Interviewer: How does a binder grip a patch where aromatic and aliphatic side chains lie among charges and exposed loop backbone? That is the problem on this bifunctional deaminase-reductase C-terminal domain-containing protein from Patescibacteria.

The target is: MKVILYIATSINGYITYGLENSDWVSKIDWQEFDALKNRCGVLVMGRKTFYQAGSNFPYKGALNIVMTHNTELLRNEIANALFTDRTPKEVIKLCEEKGFKELMLVGGMELNTSFLKDNLIDEIWLSIHPLLIGDGLSLVQKFDYFKDLEFLGLKQLDQGLVQLKYKVK

The starting 63-residue minibinder is: SEDEEEELEEMIIIAIILAKIKIKQRREAGDNGPMSEEEKALLNRAIHLRKKLEAAKAARAAQ

Here is the predicted structure of the unmutated complex.
């Protein structure tokens, strides 16, 4: 199972404007999001990312997994969605059992950190948008070490967007 | 308390989002009829929770 963290960021490393705003994410980046989603067949998000998706949830063409402890969400059934209180390792195992080979991790900051701390992220794909955000959330919460990455490549997109791909060692 | 108000606000958001998703999926499957019982229950739950939230806010403001 390969876990790919897919992230839209500003040049200065924020994934939101303020606490929850992602309206600055370009249409070109949403097209790249869709391409990877369709390739993986499964995406995993946290509670706040689910709220941001709103009525666009579930994203078509994939199993949408929302990791949460909220009992109201956990008891609901939505076609092409799974609400679960499983751990990151248990979610990966579930996806392996379902025959998925790649898992798209789409945030937010807290969920990304949970996967990173357990060494469960294999690749990071960064879509760097040509703007500065003055206040927002980082890609991950603070942690007490650094982690080396191996450069895998880049893709220059329209409108000044650059997608970078790294392997997590 | 403020913690109770935040929890109620989140429950309201969840109920509304779930209702919208269920309505959308039903319409995409070709059903343009009236809301299902499940859809109505979610919206009614949101209304009930909003009244509860407003009462909690009023009680805290009176302190």
């Amino acid at each position: 199972m390969k876990v790919i963290l897919y992230i839209a960021t500003s040049i200065n490393g924020y994934i939101t404007y303020g606490l929850e705003n992602s309206d600055w994410v370009s249409k070109i980046d949403w097209q790249e999001f869709d391409a990877l989603k369709n390739r993986c067949g499964v995406l995993v998000m946290g509670r706040k990312t689910f709220y941001q998706a709103g009525s666009n949830f579930p994203y078509k063409g994939a199993l949408n997994i929302v990791m949460t402890h909220n009992t109201e969400l956990l008891r609901n059934e939505i076609a092409n969605a799974l609400f679960t209180d499983r751990t990151p390792k248990e979610v990966i195992k579930l996806c392996e059992e379902k025959g998925f080979k790649e898992l798209m991790l789409v945030g937010g900051m807290e969920l990304n950190t949970s996967f990173l701390k357990d060494n469960l992220i294999d690749e990071i794909w960064l879509s760097i948008h040509p703007l500065l955000i003055g206040d927002g959330l980082s890609l991950v919460q603070k942690f007490d070490y650094f982690k080396d990455l191996e450069f895998l490549g880049l893709k220059q997109l329209d409108q000044g967007l650059v997608q970078l791909k790294y392997k997590v060692k | 308390s403020e913690d109770e108000e935040e929890e109620l606000e989140e429950m309201i958001i969840i109920a509304i989002i779930l209702a919208k998703i269920k309505i959308k999926q039903r319409r995409e499957a070709g059903d343009n009829g009236p809301m299902s019982e499940e859809e109505k229950a979610l919206l009614n739950r949101a209304i009930h929770l909003r009244k509860k939230l407003e009462a909690a806010k009023a009680a805290r403001a009176a302190q």

Designer: It has to cover greasy surface while satisfying the polar groups nearby. Here the binder's first helix lies along the patch, with the second reaching its edge. All structures and binding changes are computed predictions, not measurements.

Interviewer: Take R to W at position 45, in the binder's second helix. The arginine pairs with target E72 but sits near target R75. Does affinity rise or fall?

Designer: Neither; predicted affinity is about the same, so R45 stays. Tryptophan rests against E72, and losing both an attraction and a repulsion may even out.

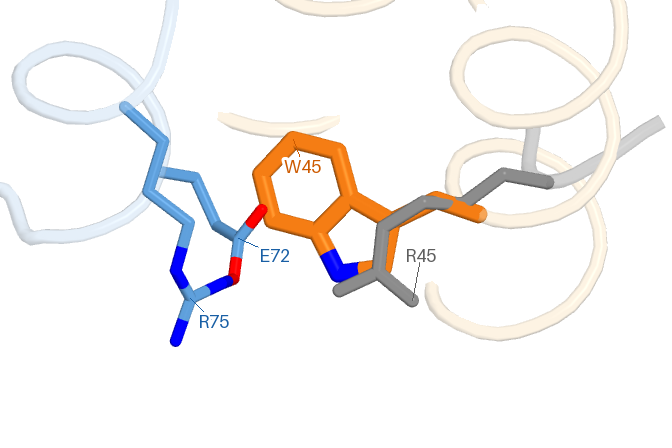
R to W at position 45 beside target E72 and R75, with the old side chain gray, the new orange and target residues blue. Here and below, any dashes link polar atoms that lie close in one sampled model; the text goes by what most predictions agree on, which may be fewer bonds.

Interviewer: In the first helix, I14 touches target Y51 and L73. What is the effect of I to L at position 14?

Designer: Unfavourable: predicted binding suffers. The mutant has no reliable placement, but as both residues are hydrophobic, shape probably matters.

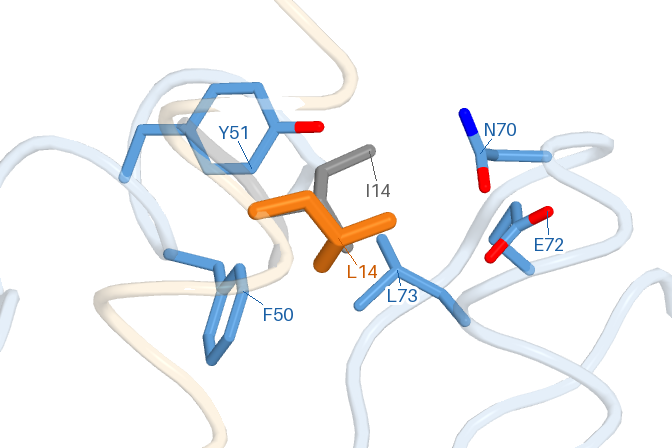
I to L at position 14, near target Y51, E72 and L73.

Interviewer: Does I to M at position 13 with I to T at position 17 bind more tightly? Both isoleucines touch target Y51, and I17 also meets target F50 and G54.

Designer: No, modelled binding is weaker, with no dependable pose. Threonine may be too small or polar for that surface, though this pair cannot separate the mutations.

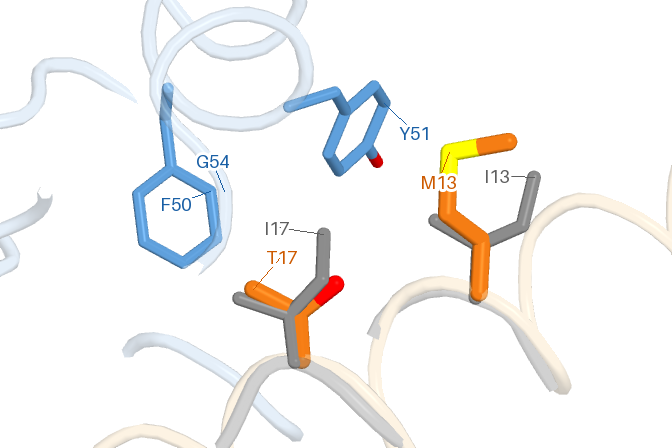
I to M at position 13 and I to T at position 17, near target F50, Y51 and G54.

Interviewer: Consider I to Q at position 21 with Q to G at position 25. I21 nestles against target F50, F57 and I78, while Q25 hydrogen-bonds to the backbone of target A79. Gain or loss?

Designer: A large predicted loss, leaving the placement uncertain. Polarity in a greasy cluster, a missing hydrogen bond and glycine's weak helix preference could each contribute.

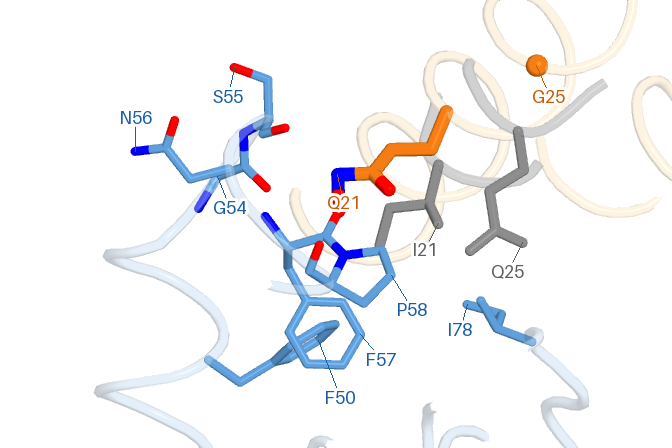
I to Q at position 21 and Q to G at position 25, near target F50, F57 and I78.

Interviewer: How about E to K at position 10 with I to A at position 21? E10 salt-bridges target R47 and hydrogen-bonds to target Y51; I21 sits in that same cluster.

Designer: Predicted binding suffers badly, and no clear pose emerges. Lysine may repel R47 and alanine may leave a gap, but their shares are unknown.

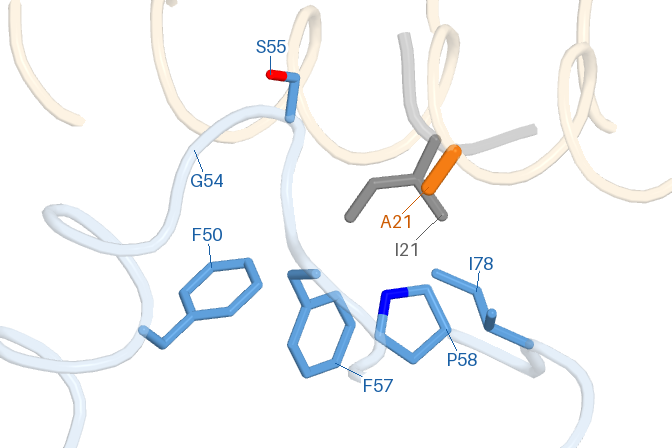
I to A at position 21, near target F50, F57 and I78.

Interviewer: Is I to V at position 14 with K to S at position 22 tighter? I14 meets target Y51 and L73; K22 touches target I78 and bonds to the backbone of target E77.

Designer: No, it is predicted to be weaker. Without a trustworthy pose, I can only suggest that one or both shorter side chains lose contact.

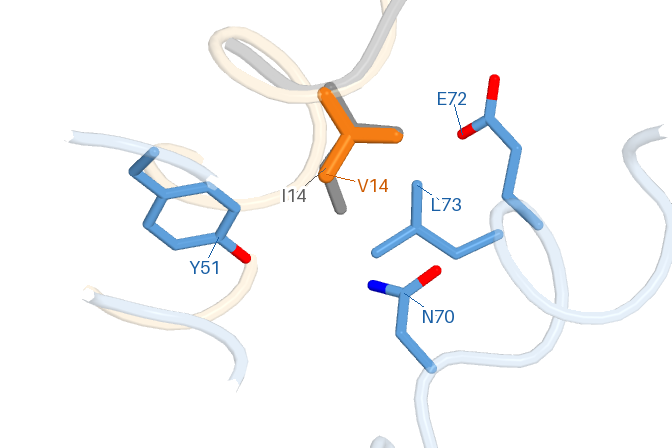
I to V at position 14, near target Y51 and L73.

Interviewer: Does I to E at position 13, where isoleucine leans on target Y51, gain or lose affinity?

Designer: Neither, by prediction, so the starting sequence remains the working design. Glutamate makes no lasting contact, suggesting that isoleucine contributes little here.

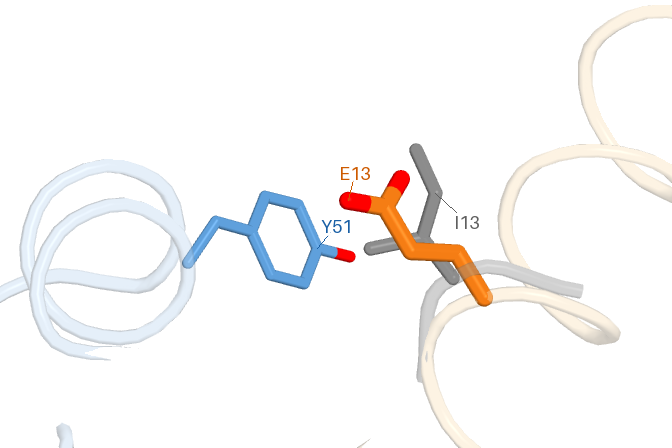
I to E at position 13, beside target Y51.

Interviewer: And the effect of I to M at position 13 alone, at that same Y51 contact?

Designer: Favourable: predicted binding improves, and this becomes the working design. Methionine still touches Y51, perhaps fitting the ring more flexibly. Binder M11 now reaches target E72, and binder L18 trades target L73 for F83. This points to threonine as the liability in the earlier pair.

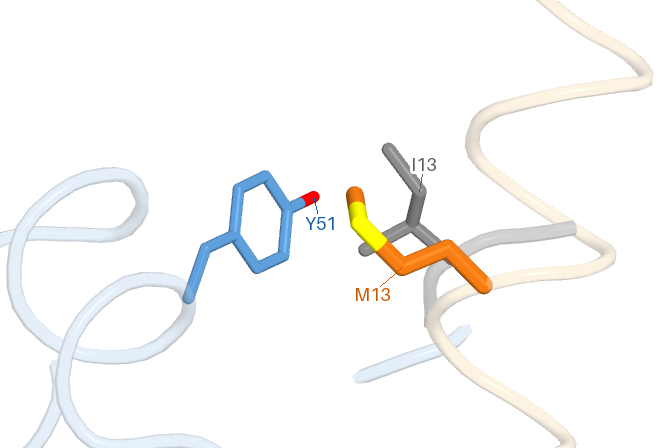
I to M at position 13, beside target Y51.

Interviewer: Does A to L at position 19 with L to H at position 42 tighten binding? A19 has no stable target contact, and L42, on the second helix, only grazes target N76.

Designer: Yes, modelled binding is tighter, and both are kept. The contacts don't explain it: L19 still has no steady partner, H42 still grazes N76, and binder L18 loses target F83.

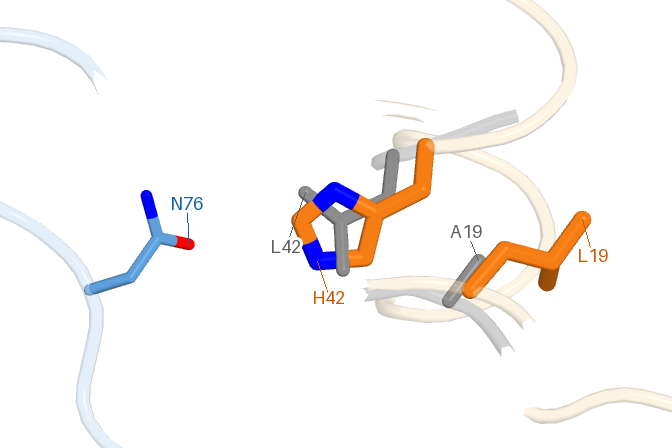
A to L at position 19 and L to H at position 42, with target N76.

Interviewer: Q25 bonds to the backbone of target A79. Does Q to E at position 25 gain or lose affinity?

Designer: It loses a great deal of predicted affinity. Glutamate only brushes target I78 and A79, and binder L18 leaves I78. Probably the backbone needs a hydrogen-bond donor, which glutamate lacks.

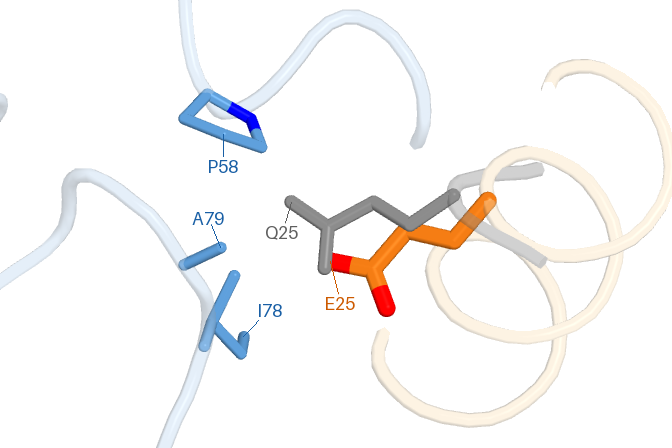
Q to E at position 25, near target P58, I78 and A79.

Interviewer: Characterise I to M at position 21, where isoleucine contacts target F50, F57 and I78.

Designer: Strongly unfavourable in the prediction, with no convincing pose. Methionine is hydrophobic too, so the cluster seems to prefer isoleucine's compact, branched shape.

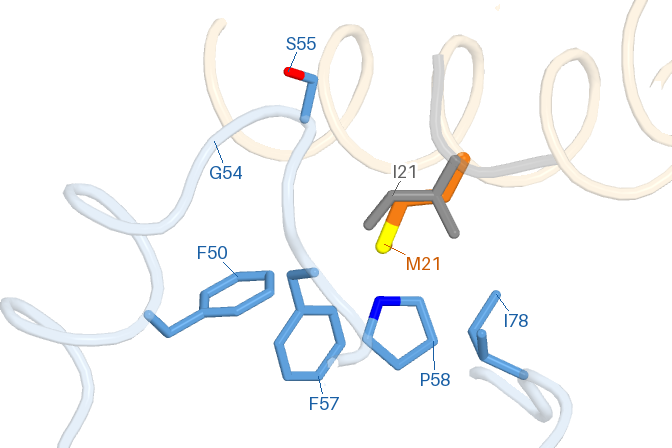
I to M at position 21, near target F50, F57 and I78.

Interviewer: A15 has no steady partner on the target. Does A to N at position 15 bind more tightly than the working design?

Designer: Yes, it is predicted to, and it carries forward. Asparagine hydrogen-bonds to target E72, plausibly adding a polar anchor. Binder K22 switches its bond from target E77 to N76, binder H42 also bonds to N76, and binder L18 regains target F83.

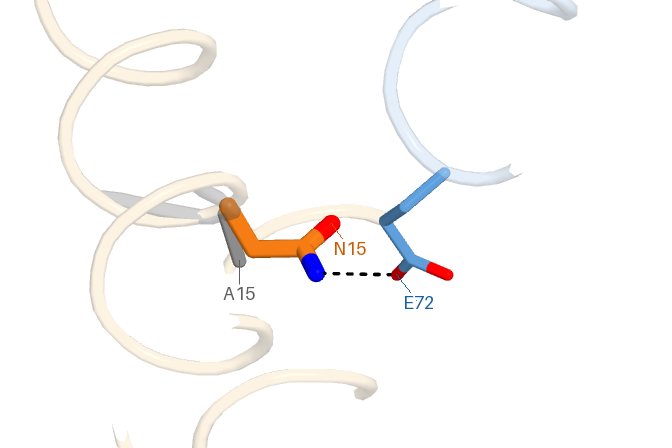
A to N at position 15, beside target E72.

Interviewer: I17 spans target F50, Y51 and G54. Does affinity rise or fall with I to V at position 17?

Designer: Predicted affinity falls sharply. Valine keeps only F50, although binder L18 picks up target L73. One carbon shorter, it apparently cannot bridge the patch.

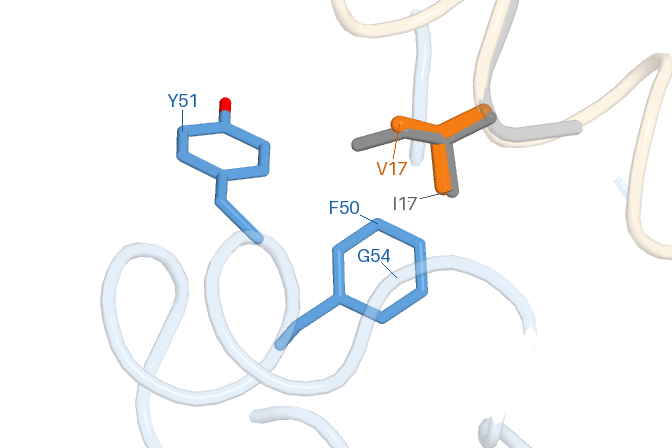
I to V at position 17, near target F50, Y51 and G54.

Interviewer: What does I to L at position 21 do, in the target's F50, F57 and I78 cluster?

Designer: Computed binding suffers. Leucine keeps both phenylalanines but misses I78. Binder K22 and Q25 gain packing, but binder I17 loses target G54, and binder E28 loses its salt bridge to target K60. Moving the branch may shift how the helix sits.

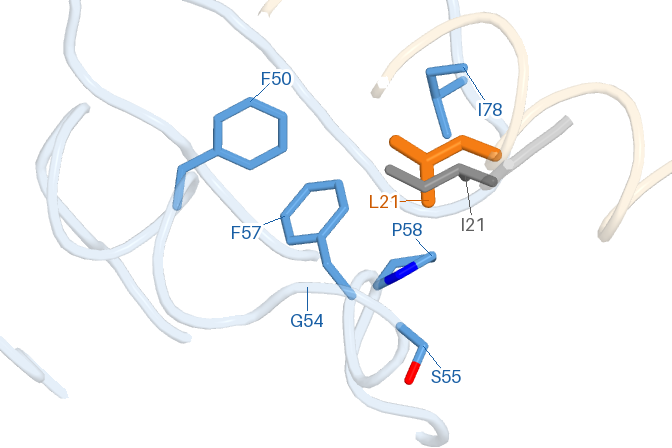
I to L at position 21, near target F50, F57 and I78.

Interviewer: E10 lies against target R47 and Y51, with a salt bridge to one and a hydrogen bond to the other. Is E to D at position 10 tighter?

Designer: No, predicted binding is weaker. Aspartate keeps the salt bridge and touches Y51, but loses the hydrogen bond and the packing against R47. Reach seems to matter alongside charge.

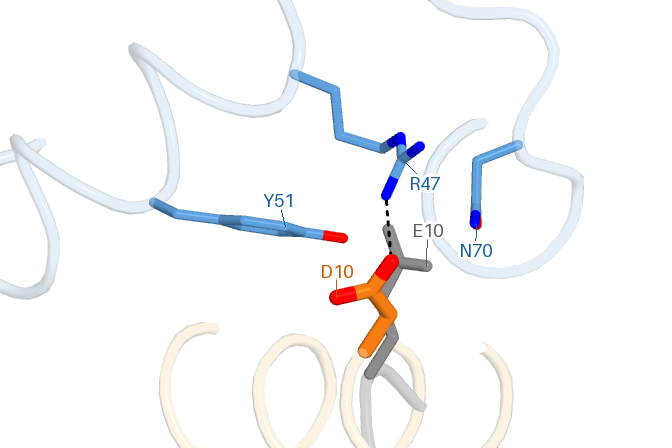
E to D at position 10, near target R47 and Y51.

Interviewer: Starting from those same glutamate contacts, does E to F at position 10 gain or lose affinity?

Designer: It loses heavily in the model. Phenylalanine touches Y51 but forms neither polar link, and binder I14 loses target Y51 and E72. The ring probably cannot replace those bonds and may disturb neighbouring packing.

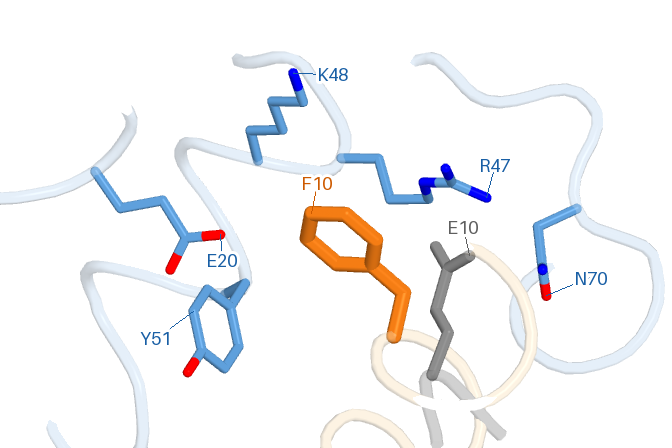
E to F at position 10, near target R47, K48 and Y51.

Interviewer: K24 hydrogen-bonds to the backbone of target S55. What is the effect of K to Q at position 24?

Designer: Unfavourable: expected binding weakens. Glutamine only skims S55, perhaps lacking lysine's reach or charge.

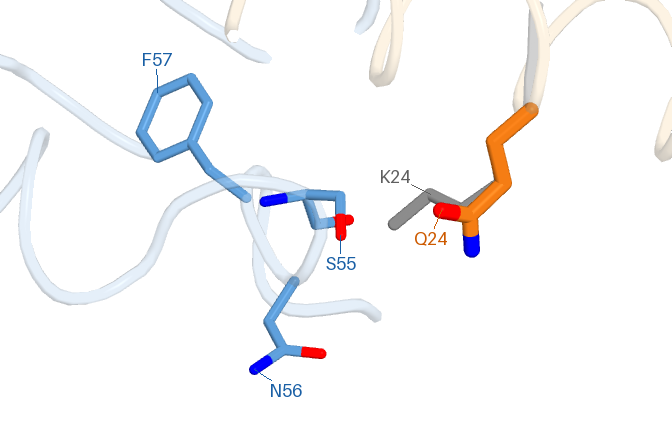
K to Q at position 24, near target S55, N56 and F57.

Interviewer: Which design comes out best?

Designer: The one with I to M at position 13, A to N at position 15, A to L at position 19 and L to H at position 42. It is predicted to bind far better than the start, with a confidently modelled interface.

Its sequence is: SEDEEEELEEMIMINIILLKIKIKQRREAGDNGPMSEEEKAHLNRAIHLRKKLEAAKAARAAQ

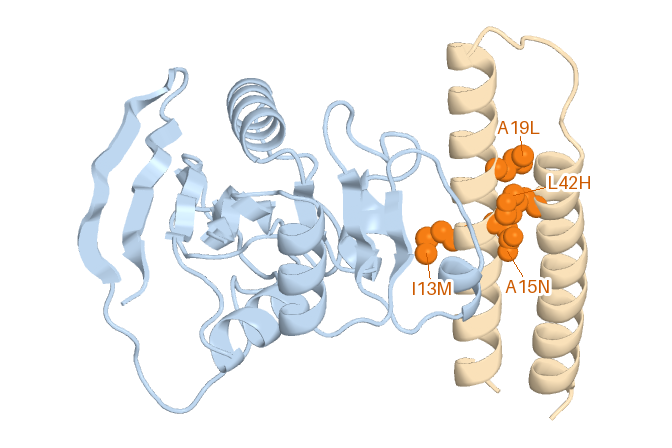
The final complex, with the target pale blue, the binder pale orange and side chains that differ from the start as orange spheres.

Interviewer: So what does this target want from a binder?

Designer: The predictions favor a closely fitted hydrophobic stripe: isoleucines at binder positions 14, 17 and 21 against target F50, Y51, F57, L73 and I78, with methionine at 13 beside Y51. Around it they favor polar side chains that reach their partners: glutamate at 10 for target R47 and Y51, asparagine at 15 for target E72, and lysine at 24 and glutamine at 25 for the target's loop backbone. Binder L19 and H42 are supported only as a pair.

They argue against shortening or reshaping those isoleucines, even conservatively, against a shorter acid or an aromatic ring at 10, and against giving up the backbone hydrogen bonds at 24 and 25.